# Nanobody mutations at the surface of a ubiquitin-like small modifier protein

The target is ubiquitin-like small modifier protein 1 from Candidatus Binatus sp. The site runs from a strand through a loop and into a helix, and mixes hydrophobic with charged side chains.

Target sequence: MSIAMVFHLPSALRRFAGDNEVVEMGLALDVRMTISDAFVMLGGDYPAIRQRVLDDQNNIRRHVNVFVNGENVRFMQGGQTQVSNDSEVWIYPALSGG

Starting nanobody (VHH) sequence: QVQLVESGGGLVQAGGTLKLSCAASGSTSRIYYMAWYRQAPGKQRELVASILISGRKEYADSVKGRFTISKDNAENTLYLRMNSLKPEDTAVYYCKADQERGRSSYEYWGQGTQVTVSS

Predicted structure:
């Protein structure tokens, strides 16, 4: 069984992933990437999710909170935070007014 | 299935330049990582340079400033331009690609191309 990176989607984003609460993405064990890279990769199948998380310079949008393994990346290396094939990612986009 | 075919290796004098190519064919969608590795006789295979689907590039310290990785997405071809070659760059150079399929990642390797740098 492959180990896959897991993205836990808030209700507002599930409609872009077939109403799934979770999206899994397989990574090779020896590949290093940042959380921003991971969202670029995710955007191959889920462009609307990428667009709501990343700006056009591939930075995490100001009002979107991303947690990797329980830690808010804003208090780590932001979009440059390292992730691996067993990372769990939680996304809390800014939904004020909506 | 993905097939990778390297070319561009050869014999060159120290200080010279070579450009390696790796043509990818077959079911090439969802390739998220491509890289050049090399292996000298009696040594373990080592990463030389890599490029992610995001465009992020990484280089081994021993080649920084001398080697440049690039990818032509229209041709599905990975390149390695090697400048200021040294005898210690002598190795078989291999192309690698990693392809994402849902929960799994599959790796593919080329047959390798020999680079020999004479002093």
């Amino acid at each position: 069984m492959s180990i896959a990176m897991v993205f836990h989607l808030p209700s507002a984003l599930r409609r872009f992933a077939g109403d799934n609460e979770v999206v899994e993405m397989g990574l090779a064990l020896d590949v290093r990437m940042t959380i921003s890279d991971a969202f670029v990769m995710l955007g191959g199948d889920y462009p609307a999710i990428r667009q709501r998380v990343l700006d056009d310079q591939n930075n995490i949008r100001r009002h979107v909170n991303v947690f990797v393994n329980g830690e808010n990346v804003r208090f780590m290396q932001g979009g440059q935070t390292q992730v691996s094939n067993d990372s769990e990612v939680w996304i809390y986009p800014a939904l004020s007014g909506g | 299935q993905v097939q990778l075919v390297e070319s561009g290796g050869g014999l060159v004098q120290a200080g010279g330049t070579l450009k390696l190519s790796c043509a990818a064919s077959g079911s090439t969608s969802r390739i998220y990582y491509m890289a050049w590795y090399r292996q000298a006789p009696g040594k373990q295979r080592e990463l030389v340079a890599s490029i992610l689907i995001s465009g992020r590039k990484e280089y081994a310290d021993s080649v920084k400033g001398r080697f440049t990785i690039s990818k032509d997405n229209a041709e599905n071809t990975l390149y390695l331009r090697m400048n200021s070659l040294k005898p210690e760059d002598t190795a078989v150079y291999y192309c690698k690609a990693d392809q994402e399929r849902g929960r799994s990642s599959y790796e593919y390797w080329g047959q390798g191309t020999q680079v020999t740098v004479s002093s």

Residues are numbered sequentially along each chain, not by an antibody scheme. All structures and binding effects described here are computed, not measured. Each round mutates the working design, the best binder so far, and is compared with it.

## Round 1. Binder positions 30 and 52

Arginine 30 to asparagine is combined with leucine 52 to asparagine. Arg30, in CDR1, forms a salt bridge with target Asp45, while Leu52, in CDR2, rests against target Met33 and Asp37. The binder's predicted hold on the target is much weaker, and no reliable pose emerges. The pair removes both a charge and a hydrophobic contact, and this round cannot separate their effects.

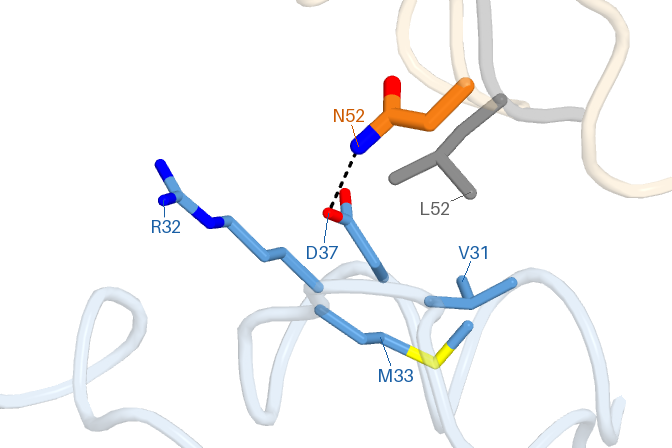
Leucine 52 to asparagine near target Arg32, Met33 and Asp37, with the old side chain gray, the new one orange and target residues blue. Dashes in these pictures mark polar contacts in a single prediction; the discussion ignores those that don't recur across predictions.

## Round 2. Binder position 52

Leucine 52 to tyrosine replaces the side chain lying against target Met33 and Asp37. The predicted consequence for complex formation is a gain, and the mutation is carried forward. Tyr52 keeps those contacts, reaches target Arg32 and hydrogen bonds to its backbone. Binder Arg56 also bonds to that backbone, giving up target Thr34 and Gln80. A broad ring with a polar tip probably suits this partly hydrophobic edge of the loop.

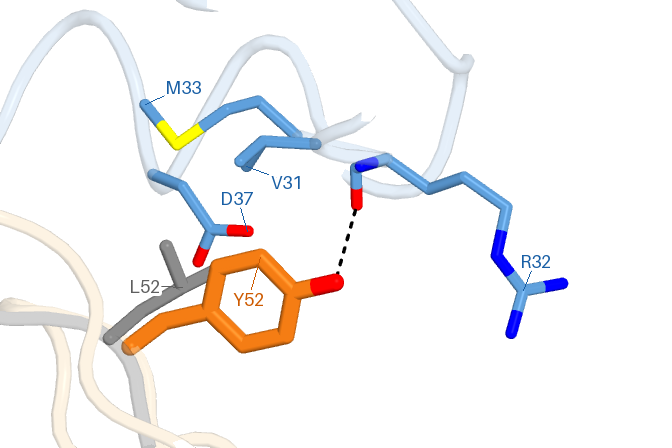
Leucine 52 to tyrosine beside target Val31, Arg32, Met33 and Asp37.

## Round 3. Binder position 32

Tyrosine 32 to phenylalanine alters a CDR1 residue that sits among target Leu27, Val31, Met33 and Met41 and hydrogen bonds to the backbone of Ala28. In a word, predicted binding is worse, and by a wide margin. The complex cannot be modelled with confidence. Only the hydroxyl is removed, which suggests that its hydrogen bond anchors the ring in this hydrophobic patch.

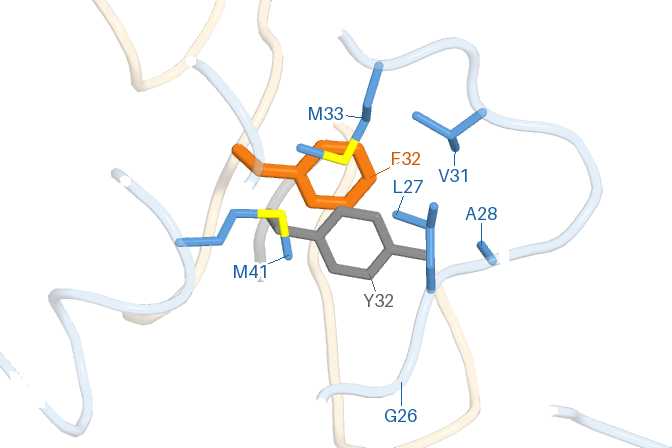
Tyrosine 32 to phenylalanine among target Leu27, Ala28, Val31, Met33 and Met41.

## Round 4. Binder position 52

Tyrosine 52 to arginine replaces the ring that covers target Arg32, Met33 and Asp37. Binding of this variant is assessed computationally as far weaker than that of the working design, with no dependable pose. Arginine could pair with target Asp37, but it probably covers Met33 poorly and brings positive charge close to target Arg32.

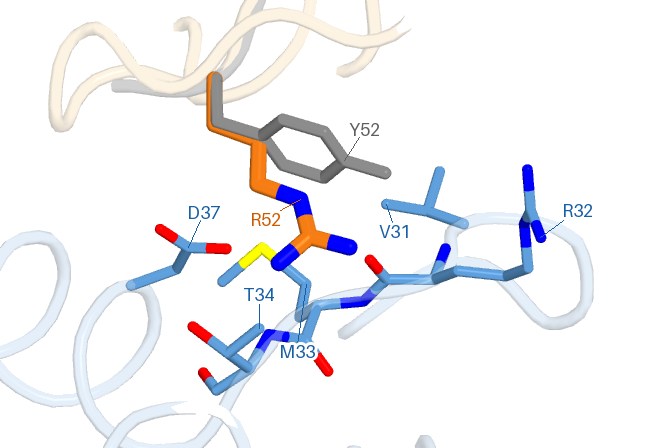
Tyrosine 52 to arginine, overlaid on the earlier design's pose, near target Arg32, Met33 and Asp37.

## Round 5. Binder position 100

Glutamate 100 to asparagine changes a CDR3 residue that touches target Met25, Gly26 and Met41 and lies near the like charge of Asp45. The complex is predicted to form less readily. Asn100 hydrogen bonds to the backbone of target Gly26 and retains Met41. Elsewhere, binder Arg56 and Glu58 lose their bonds to target Arg32, which may outweigh the local benefit.

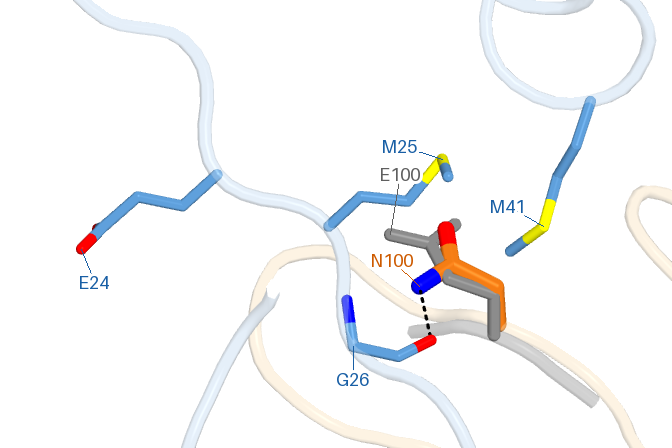
Glutamate 100 to asparagine near target Met25, Gly26 and Met41.

## Round 6. Binder positions 32 and 52

Tyrosine 32 to leucine accompanies tyrosine 52 to phenylalanine. Both tyrosines lie against target Met33, and they bond to the target backbone at Ala28 and Arg32, respectively. The modelled hold on the target is much weaker, and the binder's placement is uncertain. Given round 3, the change at position 32 could suffice, so the value of the Tyr52 hydroxyl is unresolved.

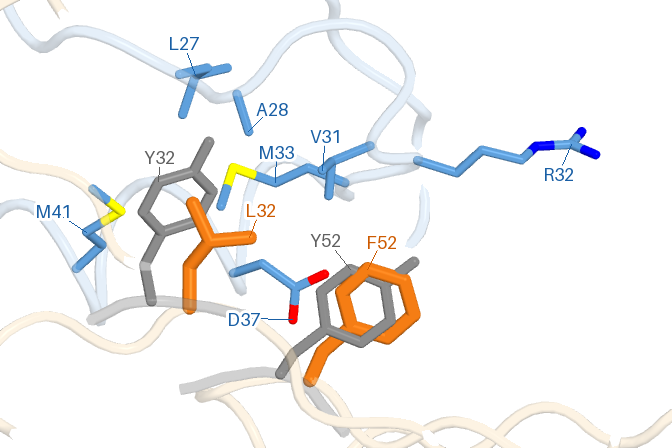
Tyrosine 32 to leucine and tyrosine 52 to phenylalanine near target Ala28, Arg32, Met33 and Met41.

## Round 7. Binder position 54

Serine 54 to threonine adds a methyl group to a CDR2 residue that hydrogen bonds to target Asp37 and touches Val40. The predicted effect on complex formation is a large loss. Thr54 keeps the same contacts, so they do not explain the result. A branched side chain may be awkward in this turn.

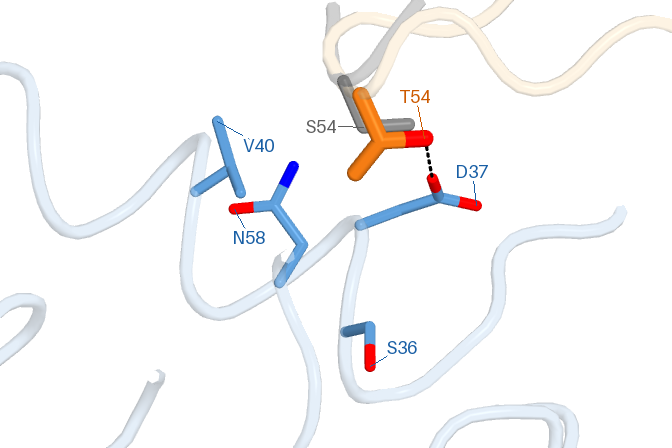
Serine 54 to threonine beside target Asp37 and Val40.

## Round 8. Binder position 32

Tyrosine 32 to serine removes the ring nestled among target Leu27, Val31, Met33 and Met41. In brief, the binding prediction is far worse, with no credible pose. Serine has a hydroxyl but is probably too short to fill the patch or reach the backbone of target Ala28.

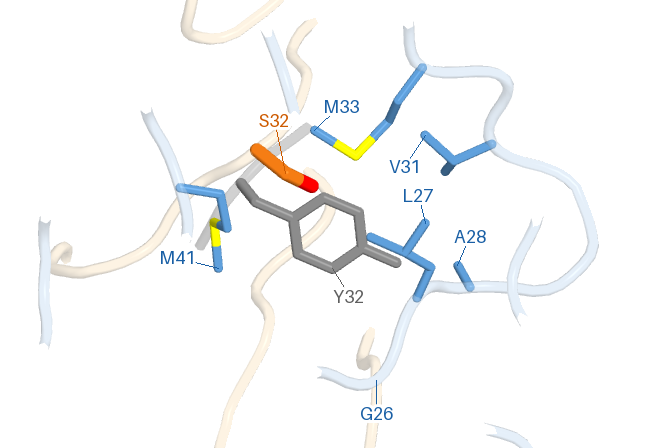
Tyrosine 32 to serine among target Leu27, Ala28, Val31, Met33 and Met41.

## Round 9. Binder position 100

Glutamate 100 to lysine reverses the charge of a residue touching target Met25, Gly26 and Met41, near Asp45. Predicted binding falls far below that of the working design, and no pose is well supported. Attraction to target Asp45 might have been expected, but a long cation may fit poorly beside the methionines.

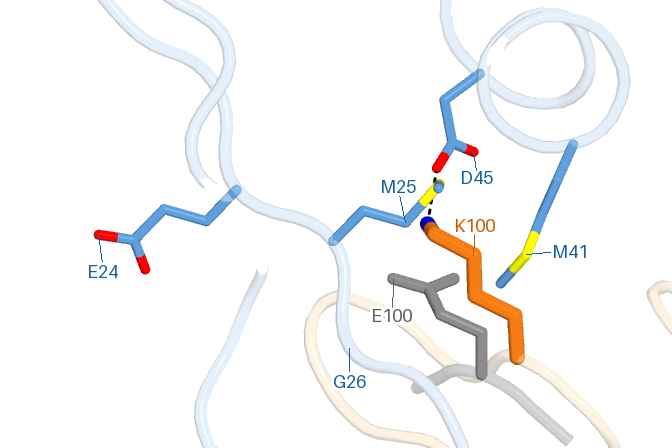
Glutamate 100 to lysine near target Met25, Gly26, Met41 and Asp45.

## Round 10. Binder position 53

Isoleucine 53 to phenylalanine enlarges a CDR2 side chain resting on target Val40 and Met41. The complex is expected to form much less readily, and its geometry is unresolved. The rigid ring may be too bulky for this face of the helix.

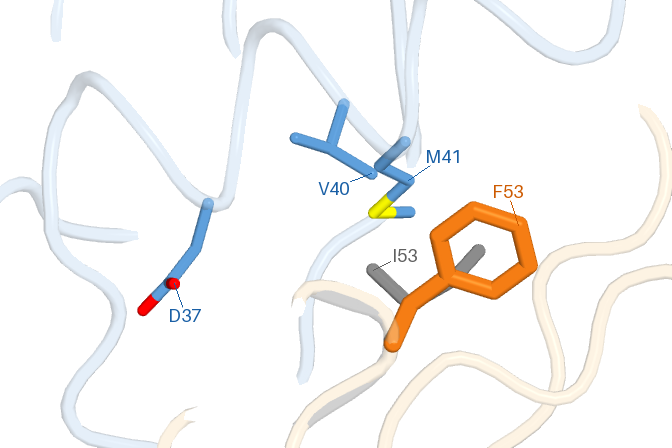
Isoleucine 53 to phenylalanine, overlaid on the earlier design's pose, near target Val40 and Met41.

## Round 11. Binder position 54

Serine 54 to aspartate replaces the hydroxyl bonded to target Asp37. The predicted hold on the target is far weaker, without a trustworthy pose. The larger side chain sets one carboxylate against another, probably turning a hydrogen bond into repulsion.

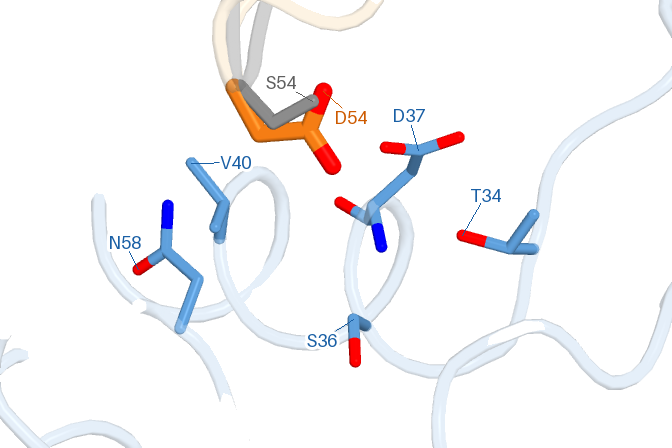
Serine 54 to aspartate, overlaid on the earlier design's pose, near target Asp37, Val40 and Asn58.

## Round 12. Binder position 104

Serine 104 to glutamine lengthens a CDR3 residue that only grazes target Ser2 and Gly26. The computed consequence for complex formation is a large loss, and no convincing pose results. The sparse contacts offer no explanation, although the loop's shape may depend on a small residue here.

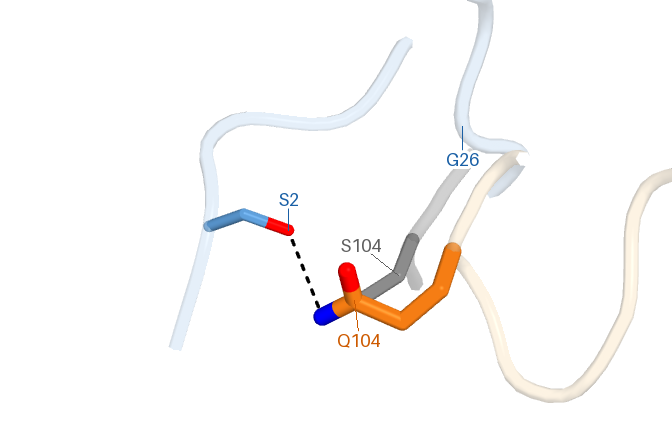
Serine 104 to glutamine near target Ser2 and Gly26.

## Round 13. Binder position 30

Arginine 30 to asparagine, now alone, removes the salt bridge to target Asp45. In a word, the predicted effect is neutral, and the working design keeps Arg30. Asn30 scarcely reaches target Asp45, while binder Arg103 gains target Ser2 and Ala4 and binder Glu58 loses target Arg32. The Asp45 bridge appears dispensable, which points to Asn52 as the likelier problem in round 1, although the background differs.

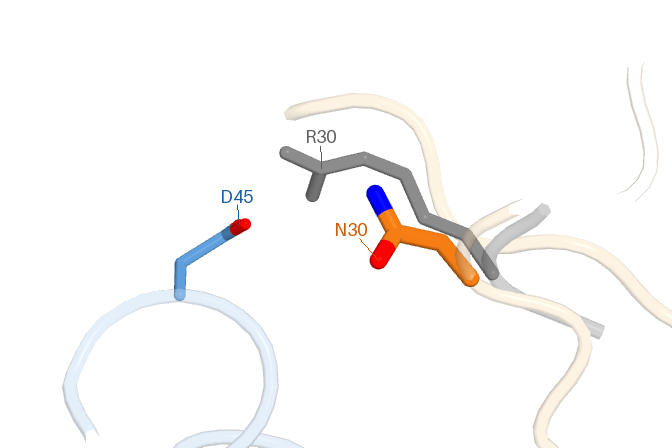
Arginine 30 to asparagine near target Asp45.

## Round 14. Binder position 104

Serine 104 to tyrosine introduces a ring where the binder lightly brushes target Ser2 and Gly26. Binding is predicted to be far weaker than that of the working design, and the pose is indeterminate. Together with round 12, this suggests little tolerance for bulk here.

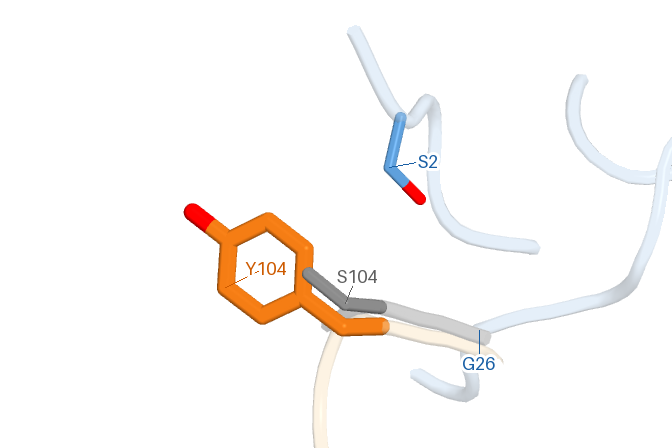
Serine 104 to tyrosine near target Ser2 and Gly26.

## Round 15. Binder positions 30 and 103

Arginine 30 to tyrosine is paired with arginine 103 to serine. The arginines form salt bridges with target Asp45 and Glu24, respectively. The complex is predicted to form far less readily and has no reliable model. Since position 30 tolerates asparagine, loss of the Glu24 bridge is a plausible cause, but a poor fit of Tyr30 cannot be excluded.

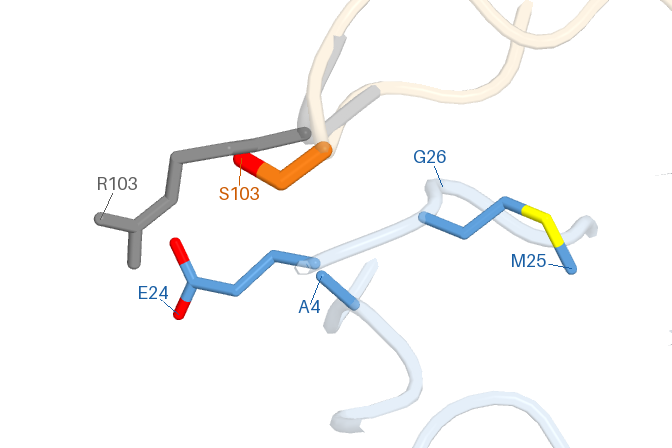
Arginine 103 to serine, overlaid on the earlier design's pose, near target Ala4 and Glu24.

## Round 16. Binder position 58

Glutamate 58 to glutamine neutralizes the CDR2 partner of target Arg32. The binder's computed hold is much weaker. Gln58 makes no lasting target contact, and since the two side chains are similar in size, the charge probably matters. The bridge also lapses in round 13 without a predicted penalty, so its loss may not be the whole explanation.

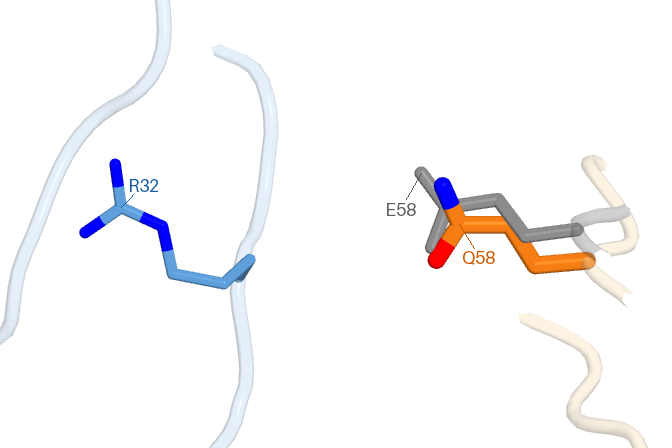
Glutamate 58 to glutamine near target Arg32.

## Round 17. Binder position 98

Aspartate 98 to tyrosine replaces a CDR3 carboxylate close to the like charge of target Asp30. The predicted result for complex formation is a gain, and the mutation joins the working design. Tyr98 lies against target Ala28, Asp30 and Val31 and hydrogen bonds to Asp30. Relief of repulsion and new packing probably both contribute. At the backbone of target Gly26, binder Ser105 takes over hydrogen bonding from Gly102.

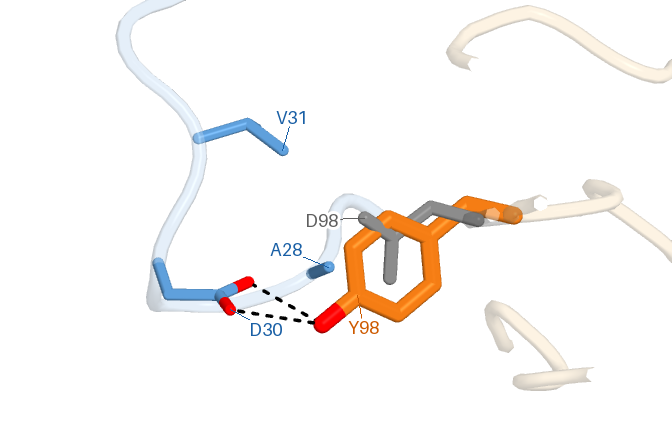
Aspartate 98 to tyrosine beside target Ala28, Asp30 and Val31.

## Round 18. Binder positions 33 and 100

Tyrosine 33 to valine is combined with glutamate 100 to asparagine. Tyr33, in CDR1, touches target Val31, and Glu100 now touches target Met25 and Met41. In short, predicted binding is better, and both mutations are carried forward. Val33 keeps target Val31. Asn100 retains target Met41 and bonds to the backbone of Gly26, as binder Gly102 does again, while binder Ser105 loses its hydrogen bonds to the target backbone. Asn100 is unfavorable in round 5, so the gain may reflect Val33, the presence of Tyr98 or the combination.

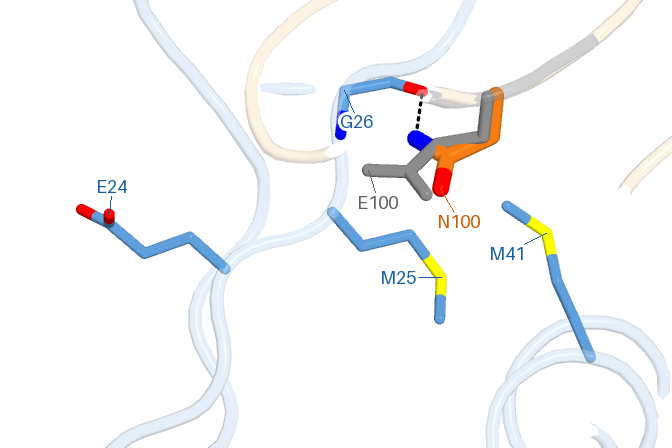
Glutamate 100 to asparagine near target Glu24, Met25, Gly26 and Met41.

## Round 19. Binder positions 52 and 54

Tyrosine 52 to arginine accompanies serine 54 to isoleucine. Tyr52 covers target Arg32, Met33 and Asp37, and Ser54 hydrogen bonds to target Asp37 and, through a backbone contact, Asn58. Predicted binding is far below that of the working design. Arg52 keeps the bond to the target Arg32 backbone but none of the packing. Ile54 touches target Ser36, Asp37, Val40 and Asn58 without hydrogen bonding, and the salt bridges from binder Glu58 and Lys96 disappear. Earlier rounds suggest that either mutation could be costly.

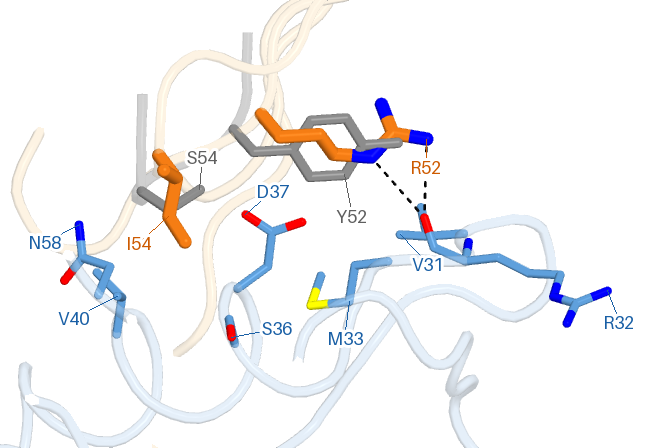
Tyrosine 52 to arginine and serine 54 to isoleucine near target Arg32, Met33, Asp37 and Val40.

## Final design and interface preferences

The best design is that of round 18, carrying Val33, Tyr52, Tyr98 and Asn100. It is predicted to bind far better than the starting nanobody, with a confidently modelled interface.

Final sequence: QVQLVESGGGLVQAGGTLKLSCAASGSTSRIYVMAWYRQAPGKQRELVASIYISGRKEYADSVKGRFTISKDNAENTLYLRMNSLKPEDTAVYYCKAYQNRGRSSYEYWGQGTQVTVSS

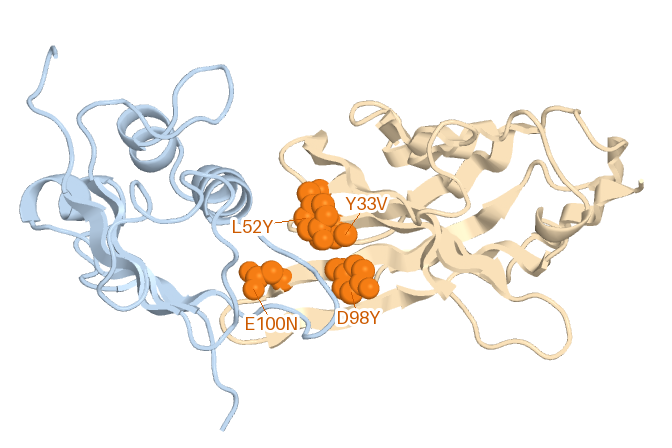
The final complex, with the target pale blue, the binder pale orange and side chains that differ from the start shown as orange spheres.

The predictions favor tyrosines that combine packing with hydrogen bonding along the target's loop. Binder Tyr32 fills the patch formed by target Leu27, Met33 and Met41 and bonds to the Ala28 backbone. Binder Tyr52 covers target Met33 and bonds to the Arg32 backbone, and binder Tyr98 engages target Asp30 and Val31. Against the helix, the predictions favor binder Ile53 on target Val40 and Met41, and the small hydroxyl-bearing Ser54 at target Asp37.

Complementary charges surround this core: binder Arg56, Glu58, Lys96 and Arg103 pair with target Asp37, Arg32, Asp30 and Glu24, respectively. Of these, only Glu58 is tested alone. The bridge from binder Arg30 appears optional, and Val33 and Asn100 are supported only together, alongside Tyr98.

The predictions disfavor replacing binder Tyr32, neutralizing Glu58, adding bulk at binder positions 53, 54 or 104, and placing arginine at 52, lysine at 100 or aspartate at 54 or 98, where it faces a target carboxylate.